Student: The target is the endoribonuclease toxin ChpB from Escherichia coli: MVKKSEFERGDIVLVGFDPASGHEQQGAGRPALVLSVQAFNQLGMTLVAPITQGGNFARYAGFSVPLHCEEGDVHGVVLVNQVRMMDLHARLAKRIGLAADEVVEEALLRLQAVVE

The starting minibinder is: SIKEKFKELEELLKKLDEKYKDDEYNQDNIVKLKAFIPMLKEAADDDGDYTKEQIEAFLDFAIAFAKFLQ

In silico complex, binder last:
């Protein structure tokens, strides 16, 4: 039976850095915005952009998209220039919220603008 | 065409691999993109859950990401 990915474009996830440990400290992971659609994510790899909370946002100008989501208490910027592919299932990622459509659209537009 | 997009992605990855051979962060992304190609090829061959249009969109996205790394 083929499993469908539980991760959809727009999901905000917490991603653990040490899934091999098995410790519940996965909650100390980094928030990230899922940019790839569910059908893509079912292939086993998901494109995510990290979300930084606090710090110096000015150095990411042009590639940072402001994000404020009360669900999961995530407030910061999406770092579009740091997108990466991750196996979210293997890293025990947990969905903690859903970003507003305009945040997702802006992140995708900035990613597209860099490659054109 | 799908075949042309696979060829383009593979050529991009060859250039990226050489350019970033000593760059751990970018090599991690390149390795993951390389692993994604056979998964897409199997998905395209299997008359499975994916349409031709979906496979093209996945390839377009992968190509865009590879170009971002350039």
């Amino acid at each position: 039976m083929v499993k469908k990915s539980e991760f959809e474009r727009g999901d905000i996830v917490l991603v653990g850095f040490d899934p091999a440990s098995g410790h519940e400290q996965q909650g100390a992971g980094r928030p990230a915005l899922v940019l790839s659609v569910q059908a893509f994510n079912q292939l086993g790899m998901t494109l995510v952009a990290p979300i930084t909370q606090g710090g110096n946002f000015a150095r990411y100008a042009g590639f940072s998209v402001p994000l404020h989501c009360e669900e999961g208490d995530v407030h910061g910027v999406v770092l579009v220039n740091q997108v990466r592919m991750m196996d979210l299932h293997a890293r025990l990622a947990k969905r903690i919220g859903l970003a507003a459509d305009e945040v997702v659209e802006e992140a995708l537009l900035r990613l597209q603008a860099v490659v054109e | 065409s799908i075949k042309e997009k696979f060829k383009e992605l593979e050529e991009l990855l060859k250039k990226l691999d050489e350019k970033y051979k000593d760059d751990e962060y970018n090599q991690d992304n390149i390795v993951k993109l390389k692993a994604f190609i056979p998964m897409l090829k199997e998905a395209a061959d299997d008359d499975g859950d994916y349409t031709k249009e979906q496979i093209e969109a996945f390839l377009d996205f992968a190509i865009a990401f590879a170009k971002f790394l350039q």

All structures and outcomes here come from a model's predictions, not from measurements.

What does the first step, Glu24Ser/Asp28Ser/Lys32Leu in the binder's second helix, do?

Tutor: The starting design has no reliable placement on ChpB, so the old residues have no known partners. The variant scores below it and is no more firmly placed, which leaves the drop unexplained. The start remains the parent, the design on which the next step builds.

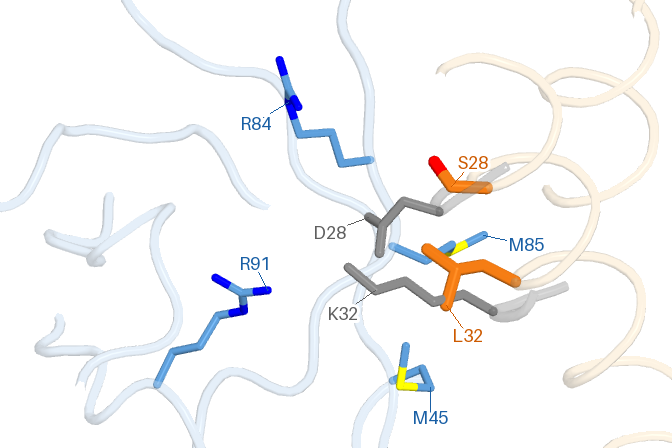
Binder Lys32Leu and Asp28Ser, with old side chains gray, new ones orange, and target Met45, Arg84, Met85 and Arg91 blue. Each close-up shows one of several predicted models, with close polar atoms joined by dashes; the discussion ignores those that don't recur across predictions.

Student: What about Tyr50Asn/Gln54Ile?

Tutor: These sit in a loop and the third helix, with their contacts also unknown. The model rates this variant less likely to bind, without settling on a pose that could say why. The parent stays.

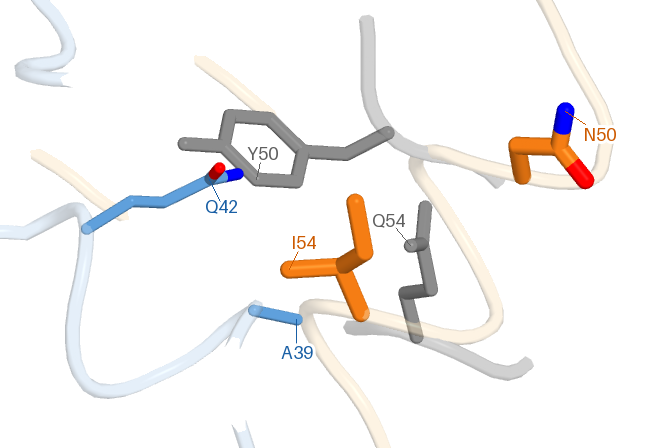
Binder Tyr50Asn/Gln54Ile with target Ala39 and Gln42, the old binder overlaid on the new pose.

Student: And Phe6Ile, in the first helix?

Tutor: Phe6 has no assignable partner. The replacement scores slightly above the parent and is kept. The binder now has a pose, but Ile6 makes no consistent contact with ChpB, so any benefit is probably indirect.

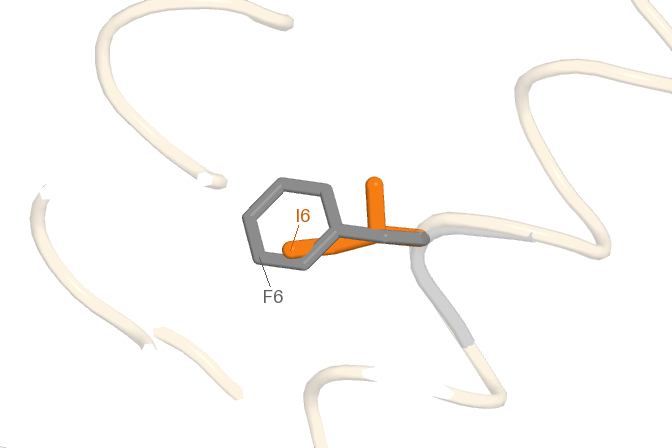
Binder Phe6Ile, overlaid on the new pose, with no target residue near enough to draw.

Student: How does Asp49Phe/Thr51Met/Gln54Glu fare?

Tutor: In the binder's loop, Asp49 grazes target Met1 and Thr51 has no regular partner, while nearby Gln54 hydrogen-bonds to target Gln42. The variant scores below the parent and is dropped. Its placement becomes uncertain, and no single replacement can be blamed.

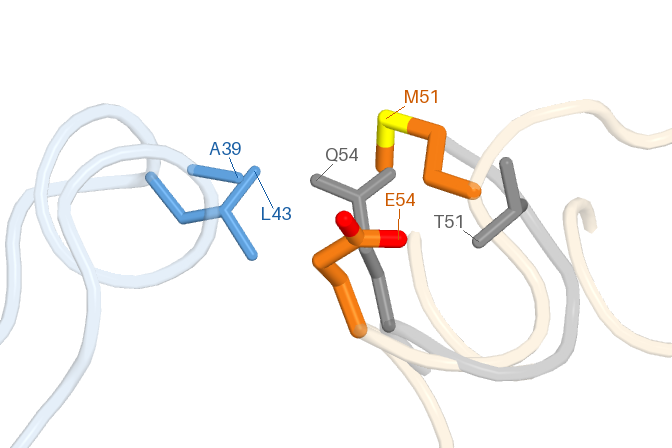
Binder Gln54Glu and Thr51Met, overlaid on the new pose, with target Ala39 and Leu43.

Student: What happens with Asp28Arg/Lys32Trp?

Tutor: Asp28 forms a salt bridge with target Arg84. Lys32 lies against target Met45 and Met85, hydrogen-bonds to the latter's backbone, and sits near the similarly charged Arg84 and Arg91. Binding is predicted to be less likely, so the parent stands. No dependable pose remains; Arg28 might repel target Arg84, or tryptophan might be too bulky.

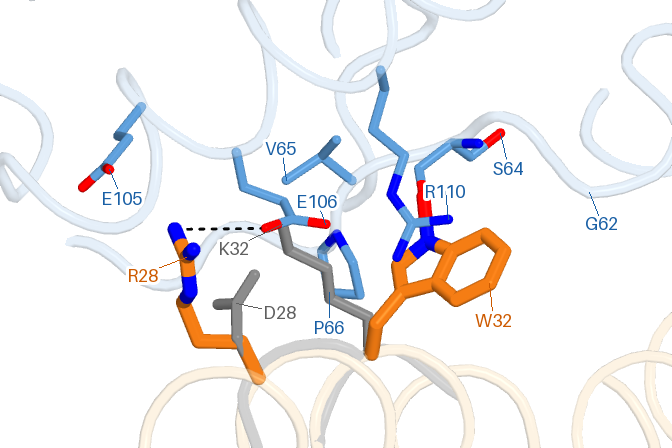
Binder Asp28Arg/Lys32Trp, overlaid on the new pose, with target residues including Ser64, Val65, Glu105 and Glu106.

Student: And Met39Arg/Phe58Ile/Phe61Leu?

Tutor: Met39, in the second helix, touches target Leu43. In the third, Phe58 meets target Phe40 and Leu43, and Phe61 meets target Ser36, Phe40 and Leu47. This scores far above the parent and replaces it. All those contacts persist, while Arg39 adds a hydrogen bond to the target's Leu43 backbone and Ile58 reaches target Ala39. Smaller hydrophobic side chains may seat the helices better, though this step cannot divide the credit.

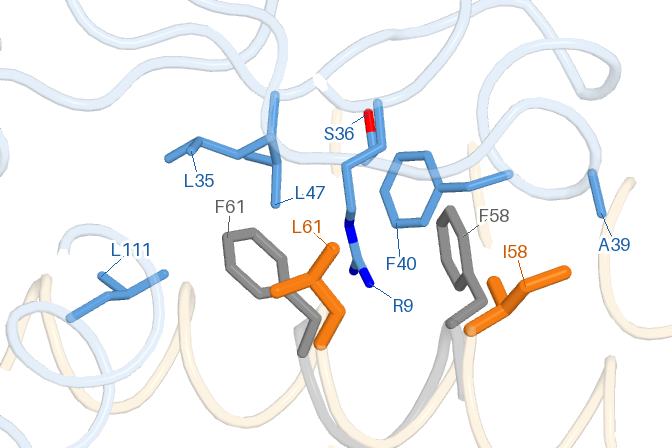
Binder Phe58Ile and Phe61Leu, overlaid on the new pose, with target residues including Ser36, Ala39, Phe40 and Leu47.

Student: What does Asn29Val do alone?

Tutor: Asn29, in the second helix, rests against target Arg84 and hydrogen-bonds to the backbone of target Met85. Valine scores below it, so asparagine stays. Val29 touches target Met45 and Met85, but its side chain cannot hydrogen-bond, and the nonpolar contact apparently fails to compensate.

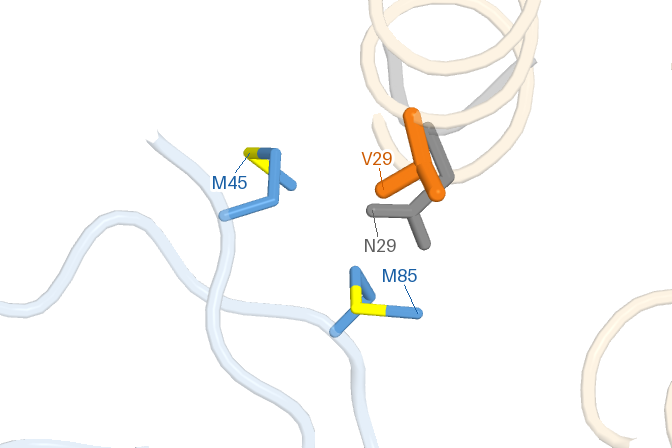
Binder Asn29Val, overlaid on the new pose, with target Met45 and Met85.

Student: How about Ala43Val/Lys52Asp/Ala64Leu?

Tutor: Ala43 brushes target Leu43. In the third helix, Lys52 has no lasting contact and Ala64 just reaches target Val115. By the model, the variant is slightly more likely to bind, and it becomes the parent. Contacts hardly change for Val43 and Asp52, whereas Leu64 lies across target Leu111, Gln112 and Val115. Covering that largely hydrophobic patch plausibly helps, but the replacement is not tested alone.

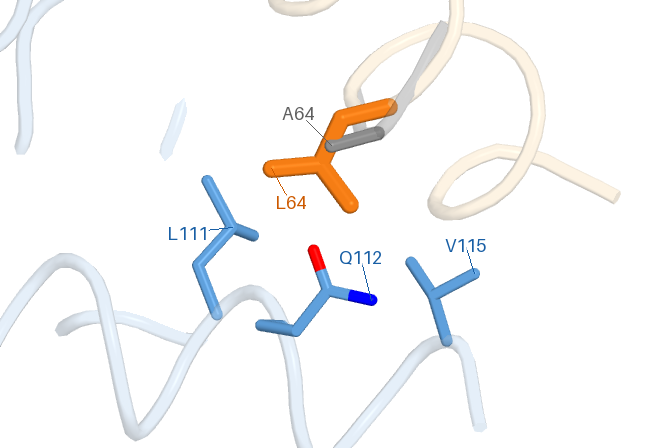
Binder Ala64Leu with target Leu111, Gln112 and Val115.

Student: What comes of Asp28Thr/Arg39Ile/Phe65Trp?

Tutor: Asp28 pairs with target Arg84, Arg39 leans on target Leu43, and Phe65, in the third helix, nestles among target Leu47, Val83, Arg84 and Met85. The variant scores far below the parent and is discarded. Thr28 and Ile39 have no stable partners, Trp65 retains only target Leu47 and Met85, and binder Asn29 loses its hydrogen bond. Any of these losses could contribute.

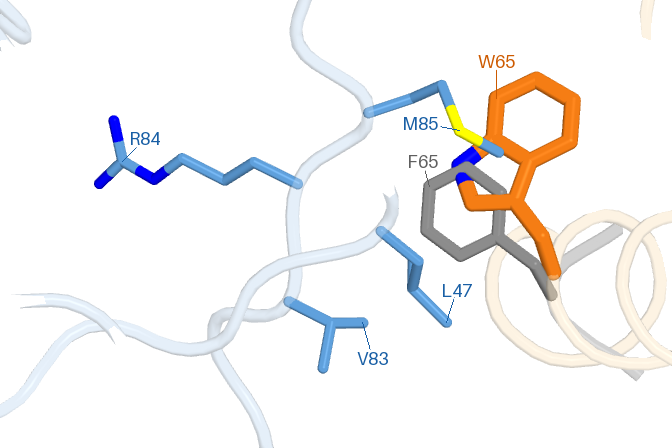
Binder Phe65Trp with target Leu47, Val83, Arg84 and Met85.

Student: And the reversal Leu61Phe?

Tutor: Leu61 contacts target Ser36, Phe40 and Leu47. Restoring phenylalanine scores below the parent, so leucine is retained. The ring keeps those partners and adds target Leu35 and Leu108, so touching more need not mean fitting better. Its bulk may shift the helix, which suggests that Phe61Leu contributes to the earlier large gain.

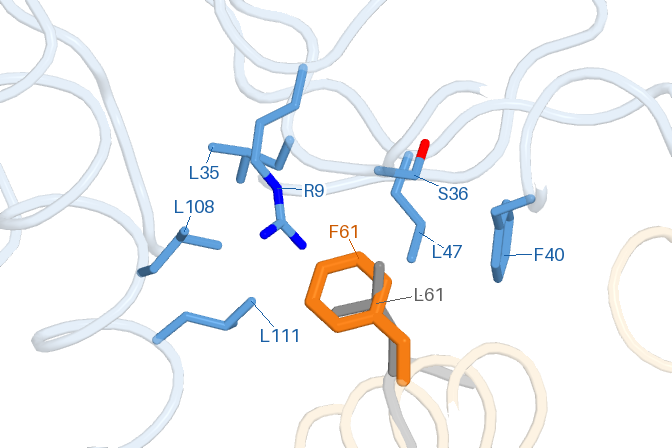
Binder Leu61Phe with target residues including Leu35, Ser36, Phe40, Leu47 and Leu108.

Student: What about Lys32Ala/Phe36Ile, in the second helix?

Tutor: Lys32 still touches target Met45 and Met85, close to Arg84 and Arg91. Phe36 spans target Phe40, Leu43, Met45 and Met85. The pair scores slightly above the parent and carries forward. Ala32 keeps both methionine contacts, Ile36 keeps only target Phe40 and Met85, and binder Asp28 loses its salt bridge. Relief from charge repulsion may narrowly outweigh those losses.

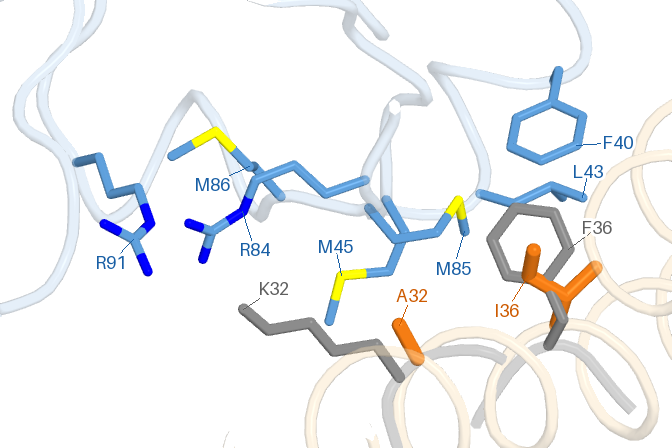
Binder Lys32Ala/Phe36Ile with target residues including Phe40, Met45, Arg84, Met85 and Arg91.

Student: How does Asn26Val/Ile36Phe compare?

Tutor: Asn26, also in the second helix, has no persistent partner, and Ile36 touches target Phe40 and Met85. The model finds this variant more likely to bind, making it the parent. Phe36 regains target Leu43 and Met45, and binder Tyr25 hydrogen-bonds to the backbone of target Val83. The ring probably covers this patch better, although Val26, still without a partner, could help indirectly.

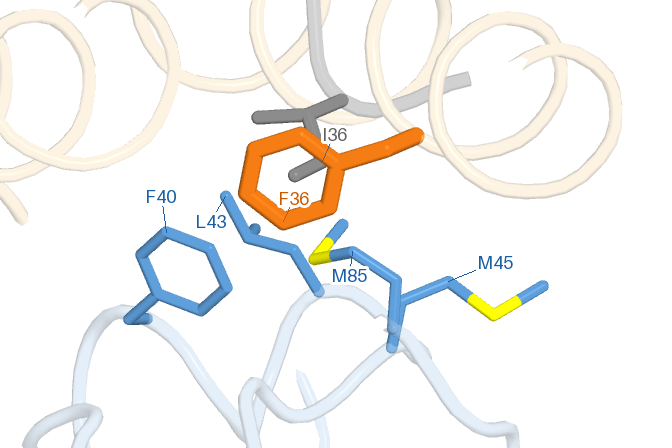
Binder Ile36Phe with target Phe40, Leu43, Met45 and Met85.

Student: And Ala32Pro/Phe36Gln?

Tutor: Both old residues touch target Met45 and Met85, and Phe36 also covers target Phe40 and Leu43. The result scores far below the parent and is set aside. Pro32 keeps alanine's contacts, while Gln36 hydrogen-bonds to the target's Leu43 backbone but loses Phe40 and Met85. Proline may distort the helix, and polar glutamine probably suits this greasy surface poorly.

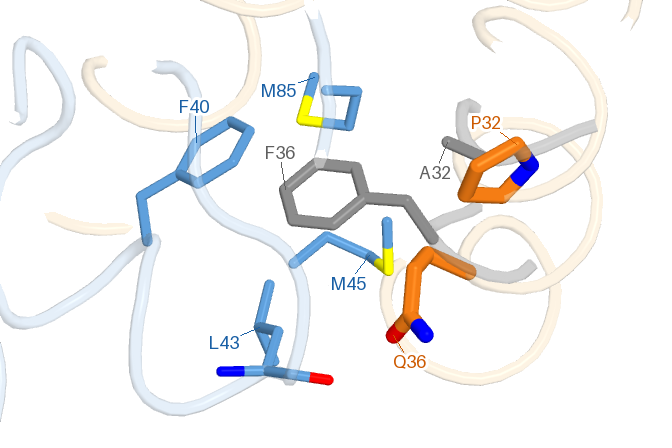
Binder Ala32Pro/Phe36Gln with target Phe40, Leu43, Met45 and Met85.

Student: What does Arg39Ile/Asp49Met/Tyr50Met do?

Tutor: Arg39 touches target Leu43, and Asp49 has no steady partner. Tyr50 rests on target Ala39, hydrogen-bonding to its backbone and to target Gln42. The variant scores below the parent, which stays. Ile39 still meets target Leu43, Met49 reaches target Val2, and Met50 touches target Ala39, Gln42 and Leu43. Losing tyrosine's hydrogen bonds may be the cost, though the replacements are not separated.

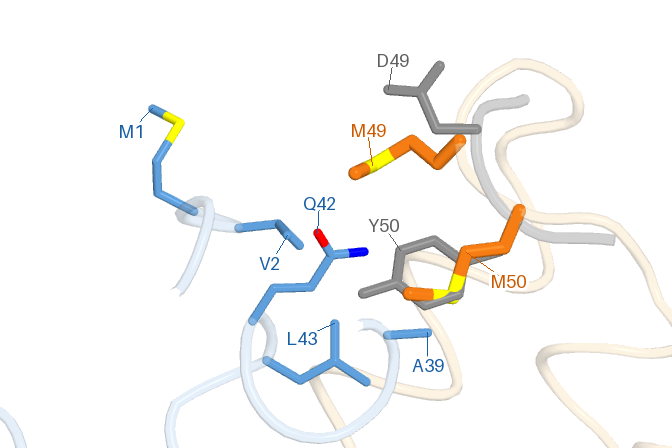
Binder Tyr50Met and Asp49Met with target Met1, Val2, Ala39, Gln42 and Leu43.

Student: Which design is best overall?

Tutor: The one from the Asn26Val/Ile36Phe step, which scores far above the start. It carries Phe6Ile/Asn26Val/Lys32Ala/Met39Arg/Ala43Val/Lys52Asp/Phe58Ile/Phe61Leu/Ala64Leu and reads: SIKEKIKELEELLKKLDEKYKDDEYVQDNIVALKAFIPRLKEVADDDGDYTDEQIEAILDLAILFAKFLQ

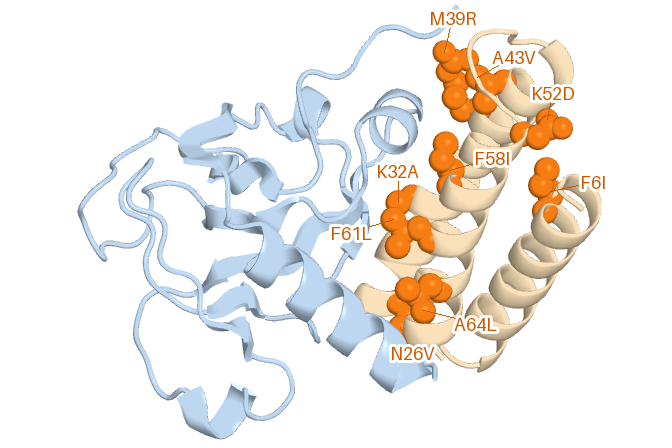
The final complex, with the target pale blue, the binder pale orange, and side chains that differ from the start as orange spheres.

Student: So what does ChpB want from a binder?

Tutor: The predictions favor a hydrophobic face on two helices, with carefully sized side chains. Binder Phe36 covers target Phe40, Leu43, Met45 and Met85, and binder Phe65 and Phe68 meet target Val83. Aliphatic Ile58 and Leu61 sit by target Phe40, with Leu64 against target Leu111 and Val115.

They also favor polar anchors around that face: Asp28 opposite target Arg84, Asn29 at the backbone of target Met85, and Tyr50 at target Ala39 and Gln42. Among these interface choices, Asn29 and Leu61 have the cleanest support, each being tested alone.

By the model, avoid valine at binder position 29 and phenylalanine at 61. Less certainly, since these come in combinations, avoid positive charge near target Arg84, proline at binder position 32, glutamine at 36, isoleucine at 39 and tryptophan at 65.